Target, a bacterial coiled coil domain-containing protein: MTNREAYKQKLEAELEIVEAKIAQLRAAAKSKSADAHVEYNRRLEQLEEKLDAAKARLSEIGDATEETWEGMKAGAESAWASISESVKEAFADSPEAPKH

Starting antibody Fv, with each chain numbered sequentially: VH: EVQLVESGGGLVQPGGSLRLSCAASEFTSRYYGMSWVRQAPGKGLEWVSVIGYVGKTYYADSVKGRFTISRDSSKNTLYLQMNSLRAEDTAVYYCAREGSFPYLAYWGQGTLVTVSS VL: DIQMTQPPSPLFASVGDRVTITCRASQSILYYLAWYQQKPGKAPKLLIYKASKLQSGVPSRFSGSGSETEFTLTISSLQPDDFATYYCQQVDEYPWTFGQGTKVEIK

Backbone model:
Amino acid sequence: MTNREAYKQKLEAELEIVEAKIAQLRAAAKSKSADAHVEYNRRLEQLEEKLDAAKARLSEIGDATEETWEGMKAGAESAWASISESVKEAFADSPEAPKH
Amino acid sequence: EVQLVESGGGLVQPGGSLRLSCAASEFTSRYYGMSWVRQAPGKGLEWVSVIGYVGKTYYADSVKGRFTISRDSSKNTLYLQMNSLRAEDTAVYYCAREGSFPYLAYWGQGTLVTVSS
Amino acid sequence: DIQMTQPPSPLFASVGDRVTITCRASQSILYYLAWYQQKPGKAPKLLIYKASKLQSGVPSRFSGSGSETEFTLTISSLQPDDFATYYCQQVDEYPWTFGQGTKVEIK
Repeated sequence: MTNREAYKQKLEAELEIVEAKIAQLRAAAKSKSADAHVEYNRRLEQLEEKLDAAKARLSEIGDATEETWEGMKAGAESAWASISESVKEAFADSPEAPKH
Repeated sequence: EVQLVESGGGLVQPGGSLRLSCAASEFTSRYYGMSWVRQAPGKGLEWVSVIGYVGKTYYADSVKGRFTISRDSSKNTLYLQMNSLRAEDTAVYYCAREGSFPYLAYWGQGTLVTVSS
Repeated sequence: DIQMTQPPSPLFASVGDRVTITCRASQSILYYLAWYQQKPGKAPKLLIYKASKLQSGVPSRFSGSGSETEFTLTISSLQPDDFATYYCQQVDEYPWTFGQGTKVEIK
């Protein structure tokens, strides 16, 4: 297994984890009032956008030459660091709806 | 540029079986969820099934237990195995792939399935 | 199952009109709503995703708004190419469901 192939398999496993986290957050949002949904929707949209970006990075890795691999690796690492931060933020708090 | 081409439609008797195929043009389509959506003649759209990246599958109640979605990632191909077909399964069947998760951004031209005795 | 309700067809309009098509969900779907355009004999075309985001290649005269249970597709100035059937779809909970469609016809 090449270094590129090993890295690709790691990203695929992380993709699965992020998809599961999105599902968890969506379920959490549905247990809250509509006023709380604004913050949950912001967090969901951020995760979903980063997931789309990560899938694009995986597509590029499949066609990389040895010369371009290191640049693509750095981009993929940056994308996953951003996702990890967004997942952590998304589960840090549950916003409350304003009381009437 | 994602291109999707369905095949395998045709005329079949009630109780029969048929397997639809959908060939995707891009190597990386396996990283995206794919769905089957059908449209009976003169009717609206009905979502039938989805298979996600991790291989989880979901079905509309009307086809659950009779239809099986699968994919062969080595051939970049989506399948719909349809068993115990009924007249109400008559429709054009579209293959569709997500763009932004889980929205169906790419669609094939459709293949007609007619269930008639 | 989540039912999606659109106004009855047809909706008559003239070129240049501002056209609005509503879609109501039987329960909250947050922002998990898509709009599609379909012409006879053709596959559906995604116009709007996440309730309000314009799909690449779709003219800016199309826009979407709403959240929770009430959603609107707007065509700011109807063009001849826009006479078609429009479907909303929720993708919040399985089974994903479409509205019955709203056909926009020439007045």

The site lay along the target's helices and was rich in charged side chains, with a few leucines among them. All structures and binding effects described here were computed, and only experiments could confirm them.

In the starting model, heavy-chain Arg30, Tyr31, Tyr53 and Val54 covered the area around target Glu12, Leu15 and Glu16, while CDR-H3 reached target Asp52 and Lys55. Light-chain Tyr31, Tyr32 and Lys50 converged on target Glu48. Light-chain Leu30 rested against target Lys30 and His37, and light-chain Asp92 and Glu93 formed salt bridges with that same lysine.

The first design, light-chain Tyr32Asp, lowered predicted affinity. This CDR-L1 tyrosine had lain against target Arg26 and Glu48 and hydrogen-bonded to the glutamate. Aspartate traded those contacts for a salt bridge with Arg26, and the salt bridge between heavy-chain Glu98 and target Lys55 also disappeared. The new charge pair apparently could not replace the ring and its hydroxyl, so the starting sequence remained the best design so far.

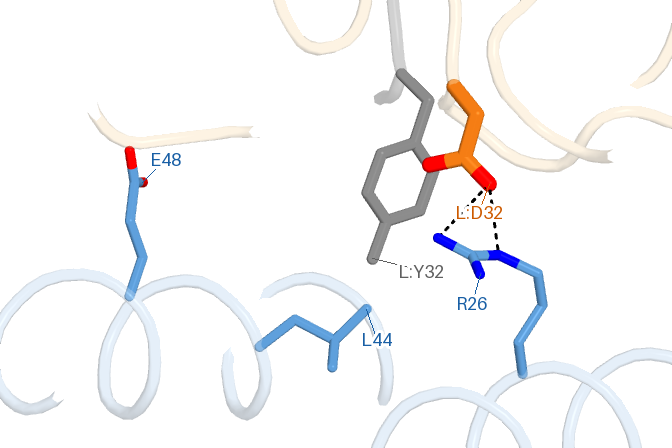
Light-chain Tyr32Asp, with the old side chain in gray, the new one in orange, and target Arg26, Leu44 and Glu48 in blue. Dashes in these pictures mark polar contacts in a single prediction; the text goes by what most predictions agree on, which may be fewer bonds.

With light-chain Leu30Tyr, predicted affinity fell sharply. Leucine had fitted against target Lys30 and His37 from CDR-L1, whereas the tyrosine variant could not be placed reliably on the target. The larger ring may have been hard to accommodate, but there were no dependable contacts to confirm this.

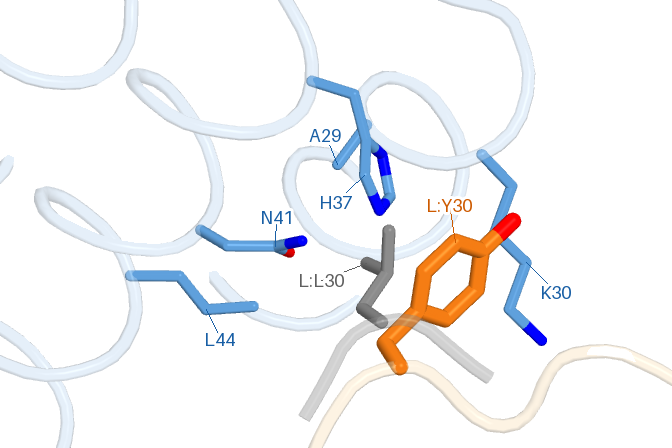
Light-chain Leu30Tyr beside target Ala29, Lys30, His37, Asn41 and Leu44.

Light-chain Tyr32Val caused a large fall in predicted affinity. Valine still touched target Arg26, but both the packing and the hydrogen bond with target Glu48 were gone, and the antibody shifted on the site. A short, branched hydrocarbon probably could not span the distance that tyrosine had covered.

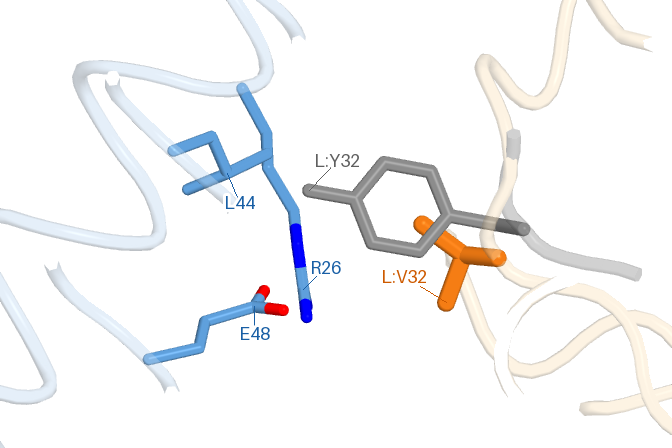
Light-chain Tyr32Val with target Arg26, Leu44 and Glu48.

The next design carried light-chain Tyr32Phe, and its predicted affinity fell far below that of the start. No trustworthy binding arrangement emerged. Phenylalanine lacks only tyrosine's hydroxyl, so the result suggested that the hydrogen bond to target Glu48 mattered and that an aromatic ring alone was insufficient.

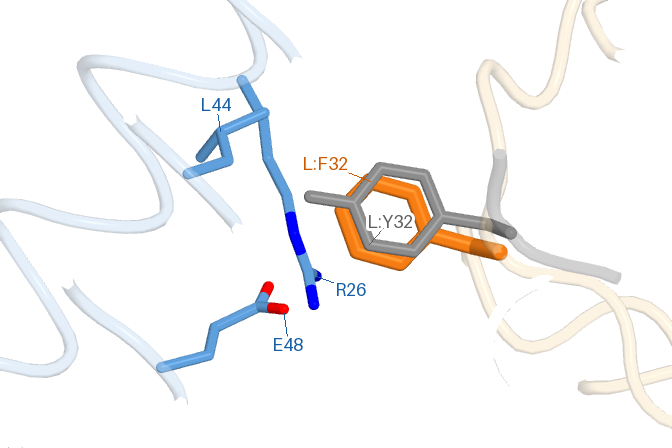
Light-chain Tyr32Phe near target Arg26, Leu44 and Glu48.

Light-chain Lys53Thr, in CDR-L2, lowered predicted affinity greatly. The lysine had only grazed target Glu45 and Glu49, and threonine made no lasting contact. Across the interface, heavy-chain Tyr53 moved its packing from target Glu12 to Glu19 and Lys55, while heavy-chain Tyr31 lost its hydrogen bond to Glu12. A positive charge near an acidic patch may help even without a close pairing, although the local contacts alone did not explain so large a fall.

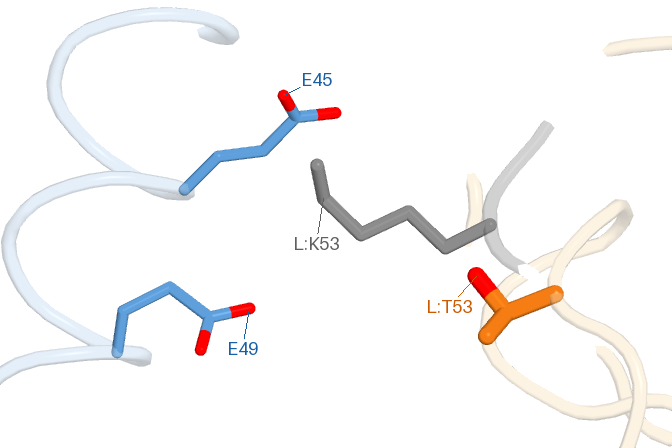
Light-chain Lys53Thr with target Glu45 and Glu49.

After light-chain Tyr32Trp, predicted affinity dropped steeply. The model gave no reliable placement to compare with tyrosine's contacts at target Arg26 and Glu48. Tryptophan is aromatic and can donate a hydrogen bond, but its ring system is wider and its donor sits elsewhere, which presumably suited this space poorly.

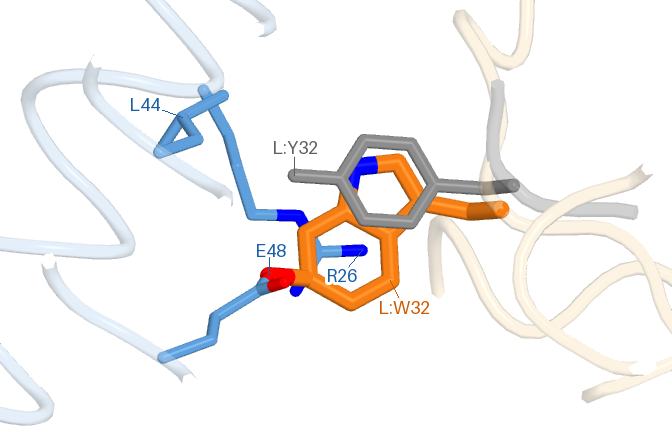
Light-chain Tyr32Trp alongside target Arg26, Leu44 and Glu48.

The paired substitutions heavy-chain Phe101Lys + light-chain Asp92Gln reduced predicted affinity. In CDR-H3, Phe101 had made a backbone hydrogen bond to target Asp52, and lysine instead formed salt bridges with target Glu49 and Asp52. In CDR-L3, glutamine gave up aspartate's salt bridge with target Lys30 and made a backbone hydrogen bond to target Arg26. Light-chain Leu30 and Tyr31 also lost their packing against target Lys30 and Leu44, respectively. The new salt bridges apparently did not offset the losses, though neither substitution could be blamed individually.

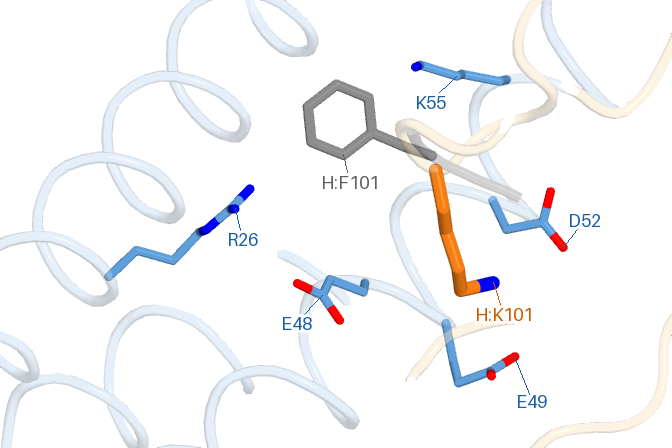
Heavy-chain Phe101Lys among target Arg26, Glu48, Glu49, Asp52 and Lys55.

Light-chain Ser28Asp left predicted affinity essentially unchanged. Serine and aspartate both merely brushed target Lys30 and His37, so this CDR-L1 position seemed too peripheral for the added charge to pair with the lysine. The starting sequence was still the best design so far.

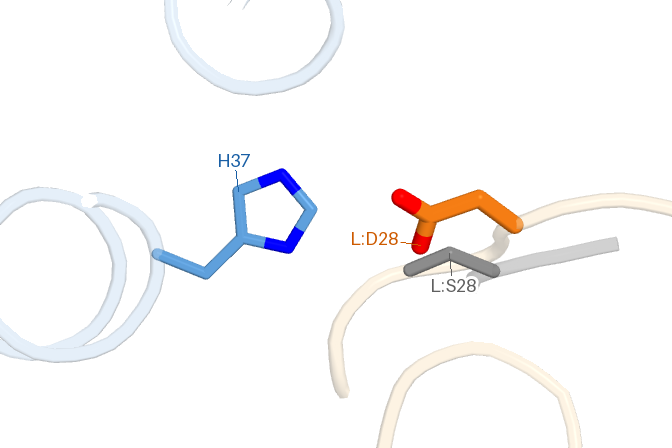
Light-chain Ser28Asp next to target His37.

With light-chain Asp92Ser, predicted affinity rose. The salt bridge to target Lys30 gave way to a hydrogen bond and packing against the same residue, and heavy-chain Phe101 gained contact with target Leu51. Neighbouring light-chain Glu93 already offered the lysine a negative charge, so a small, neutral polar group may have fitted better than another acid. This became the best design so far, and the serine was carried forward.

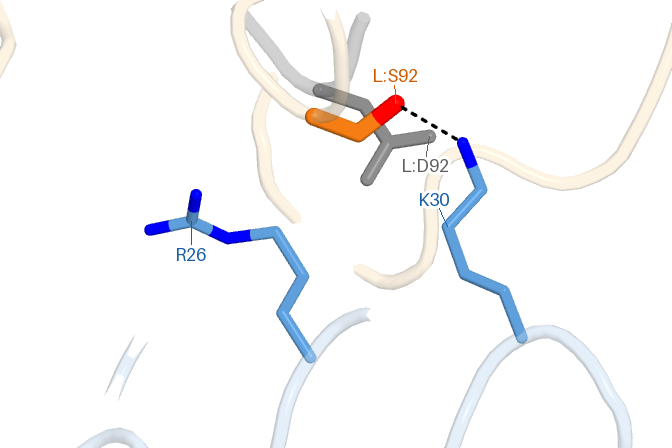
Light-chain Asp92Ser with target Arg26 and Lys30.

On that background, light-chain Tyr32Asn sent predicted affinity far down. Tyrosine had been touching target Arg26, Leu44 and Glu48 and hydrogen-bonding to Glu48, while the asparagine variant had no well-defined position on the target. Asparagine probably lacked tyrosine's reach and broad surface, as well as the charge that may have softened the loss with aspartate.

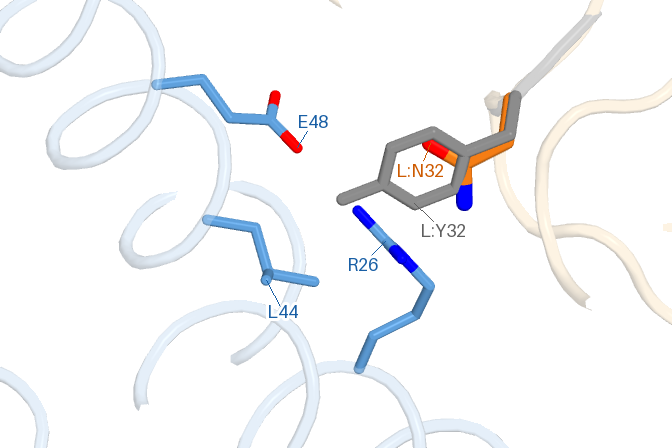
Light-chain Tyr32Asn, laid onto the earlier design's pose, with target Arg26, Leu44 and Glu48.

Heavy-chain Pro102Tyr raised predicted affinity. The CDR-H3 proline had made no persistent contact, whereas tyrosine lay against target Arg26 and hydrogen-bonded to it. Tyrosine suits arginine because its ring offers a flat surface and its hydroxyl can accept a hydrogen bond. Other contacts rearranged too: heavy-chain Tyr53 left target Glu12 for Leu15, Glu19 and Lys55, and heavy-chain Glu98 lost its salt bridge with Lys55. The gain plausibly came from bringing an unused position into the interface, and the tyrosine joined light-chain Ser92 in the best design so far.

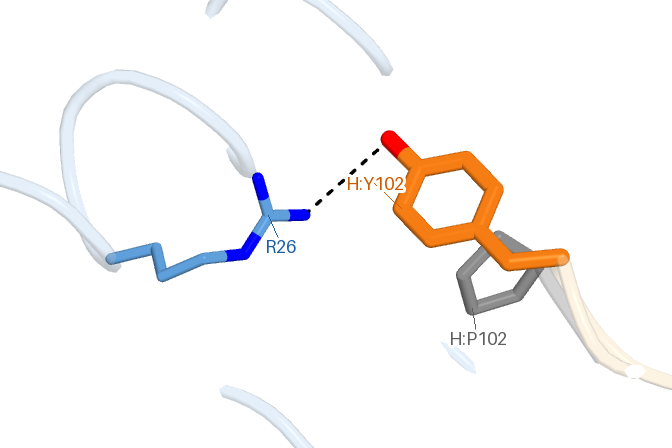
Heavy-chain Pro102Tyr beside target Arg26.

Adding heavy-chain Tyr32Gln + Phe101Thr brought a rise in predicted affinity. In CDR-H1, Tyr32 had by then no stable contact, and glutamine formed hydrogen bonds with target Asp52 and Lys55. Threonine gave up phenylalanine's packing against target Ile22, Glu48 and Leu51, kept the backbone hydrogen bond to Asp52, and added hydrogen bonds to Asp52 and Lys55. Nearby, heavy-chain Arg30 gained a backbone hydrogen bond to target Ser59 and a salt bridge with target Asp63.

Amides and hydroxyls can both donate and accept hydrogen bonds, which probably suited this neighbouring acid and base. The contributions of the two substitutions could not be separated, and both were carried forward in the best design so far.

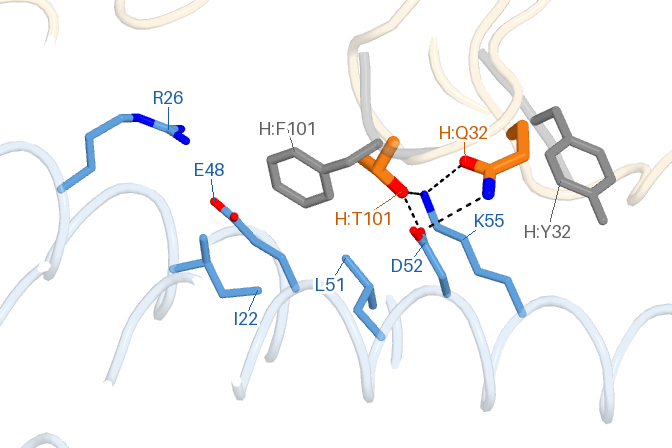
Heavy-chain Tyr32Gln + Phe101Thr with target Ile22, Arg26, Glu48, Leu51, Asp52 and Lys55.

Light-chain Leu30Tyr was then tried on this background, and predicted affinity fell heavily. Tyrosine kept leucine's contact with target His37, reached target Asn41 and hydrogen-bonded to the backbone of target Ala29, but no longer rested against target Lys30. Heavy-chain Arg30 meanwhile lost target Ser59 and Asp63 and paired with Glu12. As in the earlier attempt, the ring may have been too bulky, here making local contacts at the expense of the wider fit.

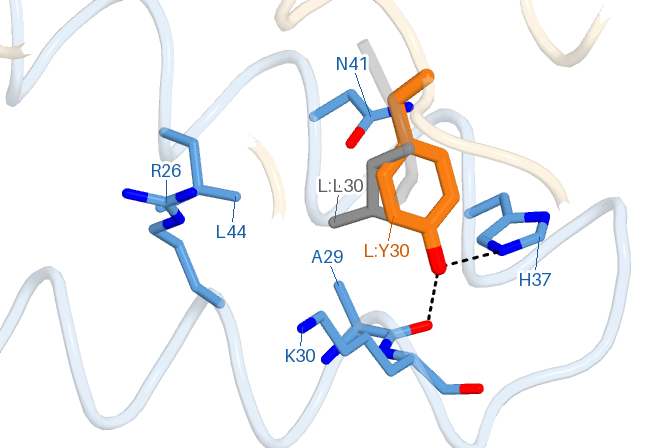
Light-chain Leu30Tyr among target Arg26, Ala29, Lys30, His37, Asn41 and Leu44.

A design with heavy-chain Tyr53Phe had lower predicted affinity than the best design so far. The CDR-H2 ring still touched target Glu12 and now also met Leu15 and Glu19, but its hydrogen bond to Glu12 was gone. Heavy-chain Arg30 lost its links to target Ser59 and Asp63, and heavy-chain Gln32 its bond to target Asp52. Broader packing seemed a poor exchange for these polar contacts.

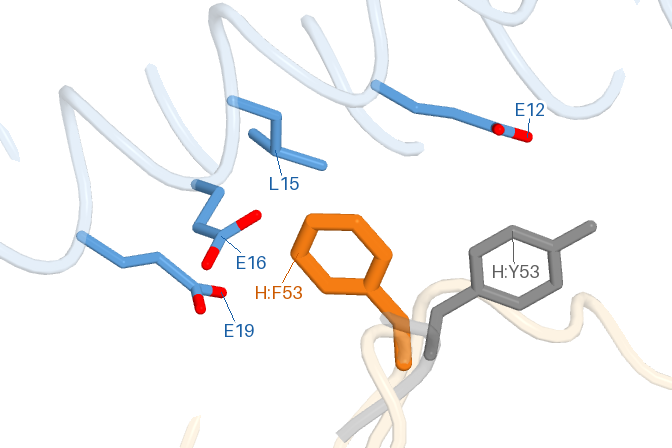
Heavy-chain Tyr53Phe with target Glu12, Leu15, Glu16 and Glu19.

Heavy-chain Val54Glu + Thr101Arg produced a steep fall in predicted affinity. Glutamate kept valine's packing against target Glu16 but placed a negative charge near target Glu19. Arginine touched Glu19 and retained the backbone bond to target Asp52, yet it lost threonine's other hydrogen bonds and brought a positive charge close to target Lys55. Heavy-chain Gln32 also lost its bonds to Asp52 and Lys55. Repulsion at either position could have contributed, and neither substitution was kept.

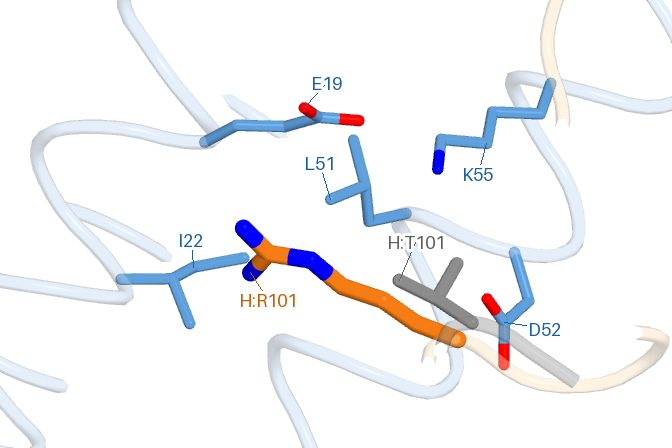
Heavy-chain Thr101Arg near target Glu19, Ile22, Leu51, Asp52 and Lys55.

The best design overall combined light-chain Asp92Ser with heavy-chain Tyr32Gln + Phe101Thr + Pro102Tyr. Its predicted affinity was far above that of the start, and its interface was modelled with confidence.

Final sequence: VH: EVQLVESGGGLVQPGGSLRLSCAASEFTSRYQGMSWVRQAPGKGLEWVSVIGYVGKTYYADSVKGRFTISRDSSKNTLYLQMNSLRAEDTAVYYCAREGSTYYLAYWGQGTLVTVSS VL: DIQMTQPPSPLFASVGDRVTITCRASQSILYYLAWYQQKPGKAPKLLIYKASKLQSGVPSRFSGSGSETEFTLTISSLQPDDFATYYCQQVSEYPWTFGQGTKVEIK

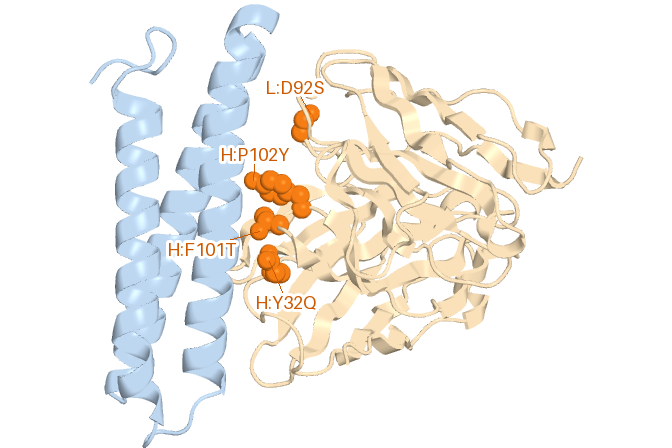
The whole final complex, with the target in pale blue, the antibody in pale orange, and side chains that differ from the start as orange spheres.

Taken together, the predictions favored meeting this charged surface largely with tyrosines and neutral hydrogen-bonding groups. On the light chain, they favored Tyr32 between target Arg26 and Glu48 over every replacement tried, along with a compact leucine at position 30, lysine at 53 near the acidic patch, and serine at 92 beside target Lys30. Light-chain Tyr31, Glu68 and Glu93 also supported the modelled interface, as did heavy-chain Arg30, Tyr31 and Ser100, but none of these was varied.

On the heavy chain, the predictions favored tyrosine at 102 against target Arg26, glutamine at 32 together with threonine at 101 facing target Asp52 and Lys55, and tyrosine at 53 with its hydroxyl directed at target Glu12. They argued against a bulky ring at light-chain position 30, against removing tyrosine hydroxyls that bonded to target glutamates, and, less directly, against placing like charges near target Glu19 and Lys55. No design that introduced a charged side chain raised predicted affinity, even when that side chain formed a new salt bridge.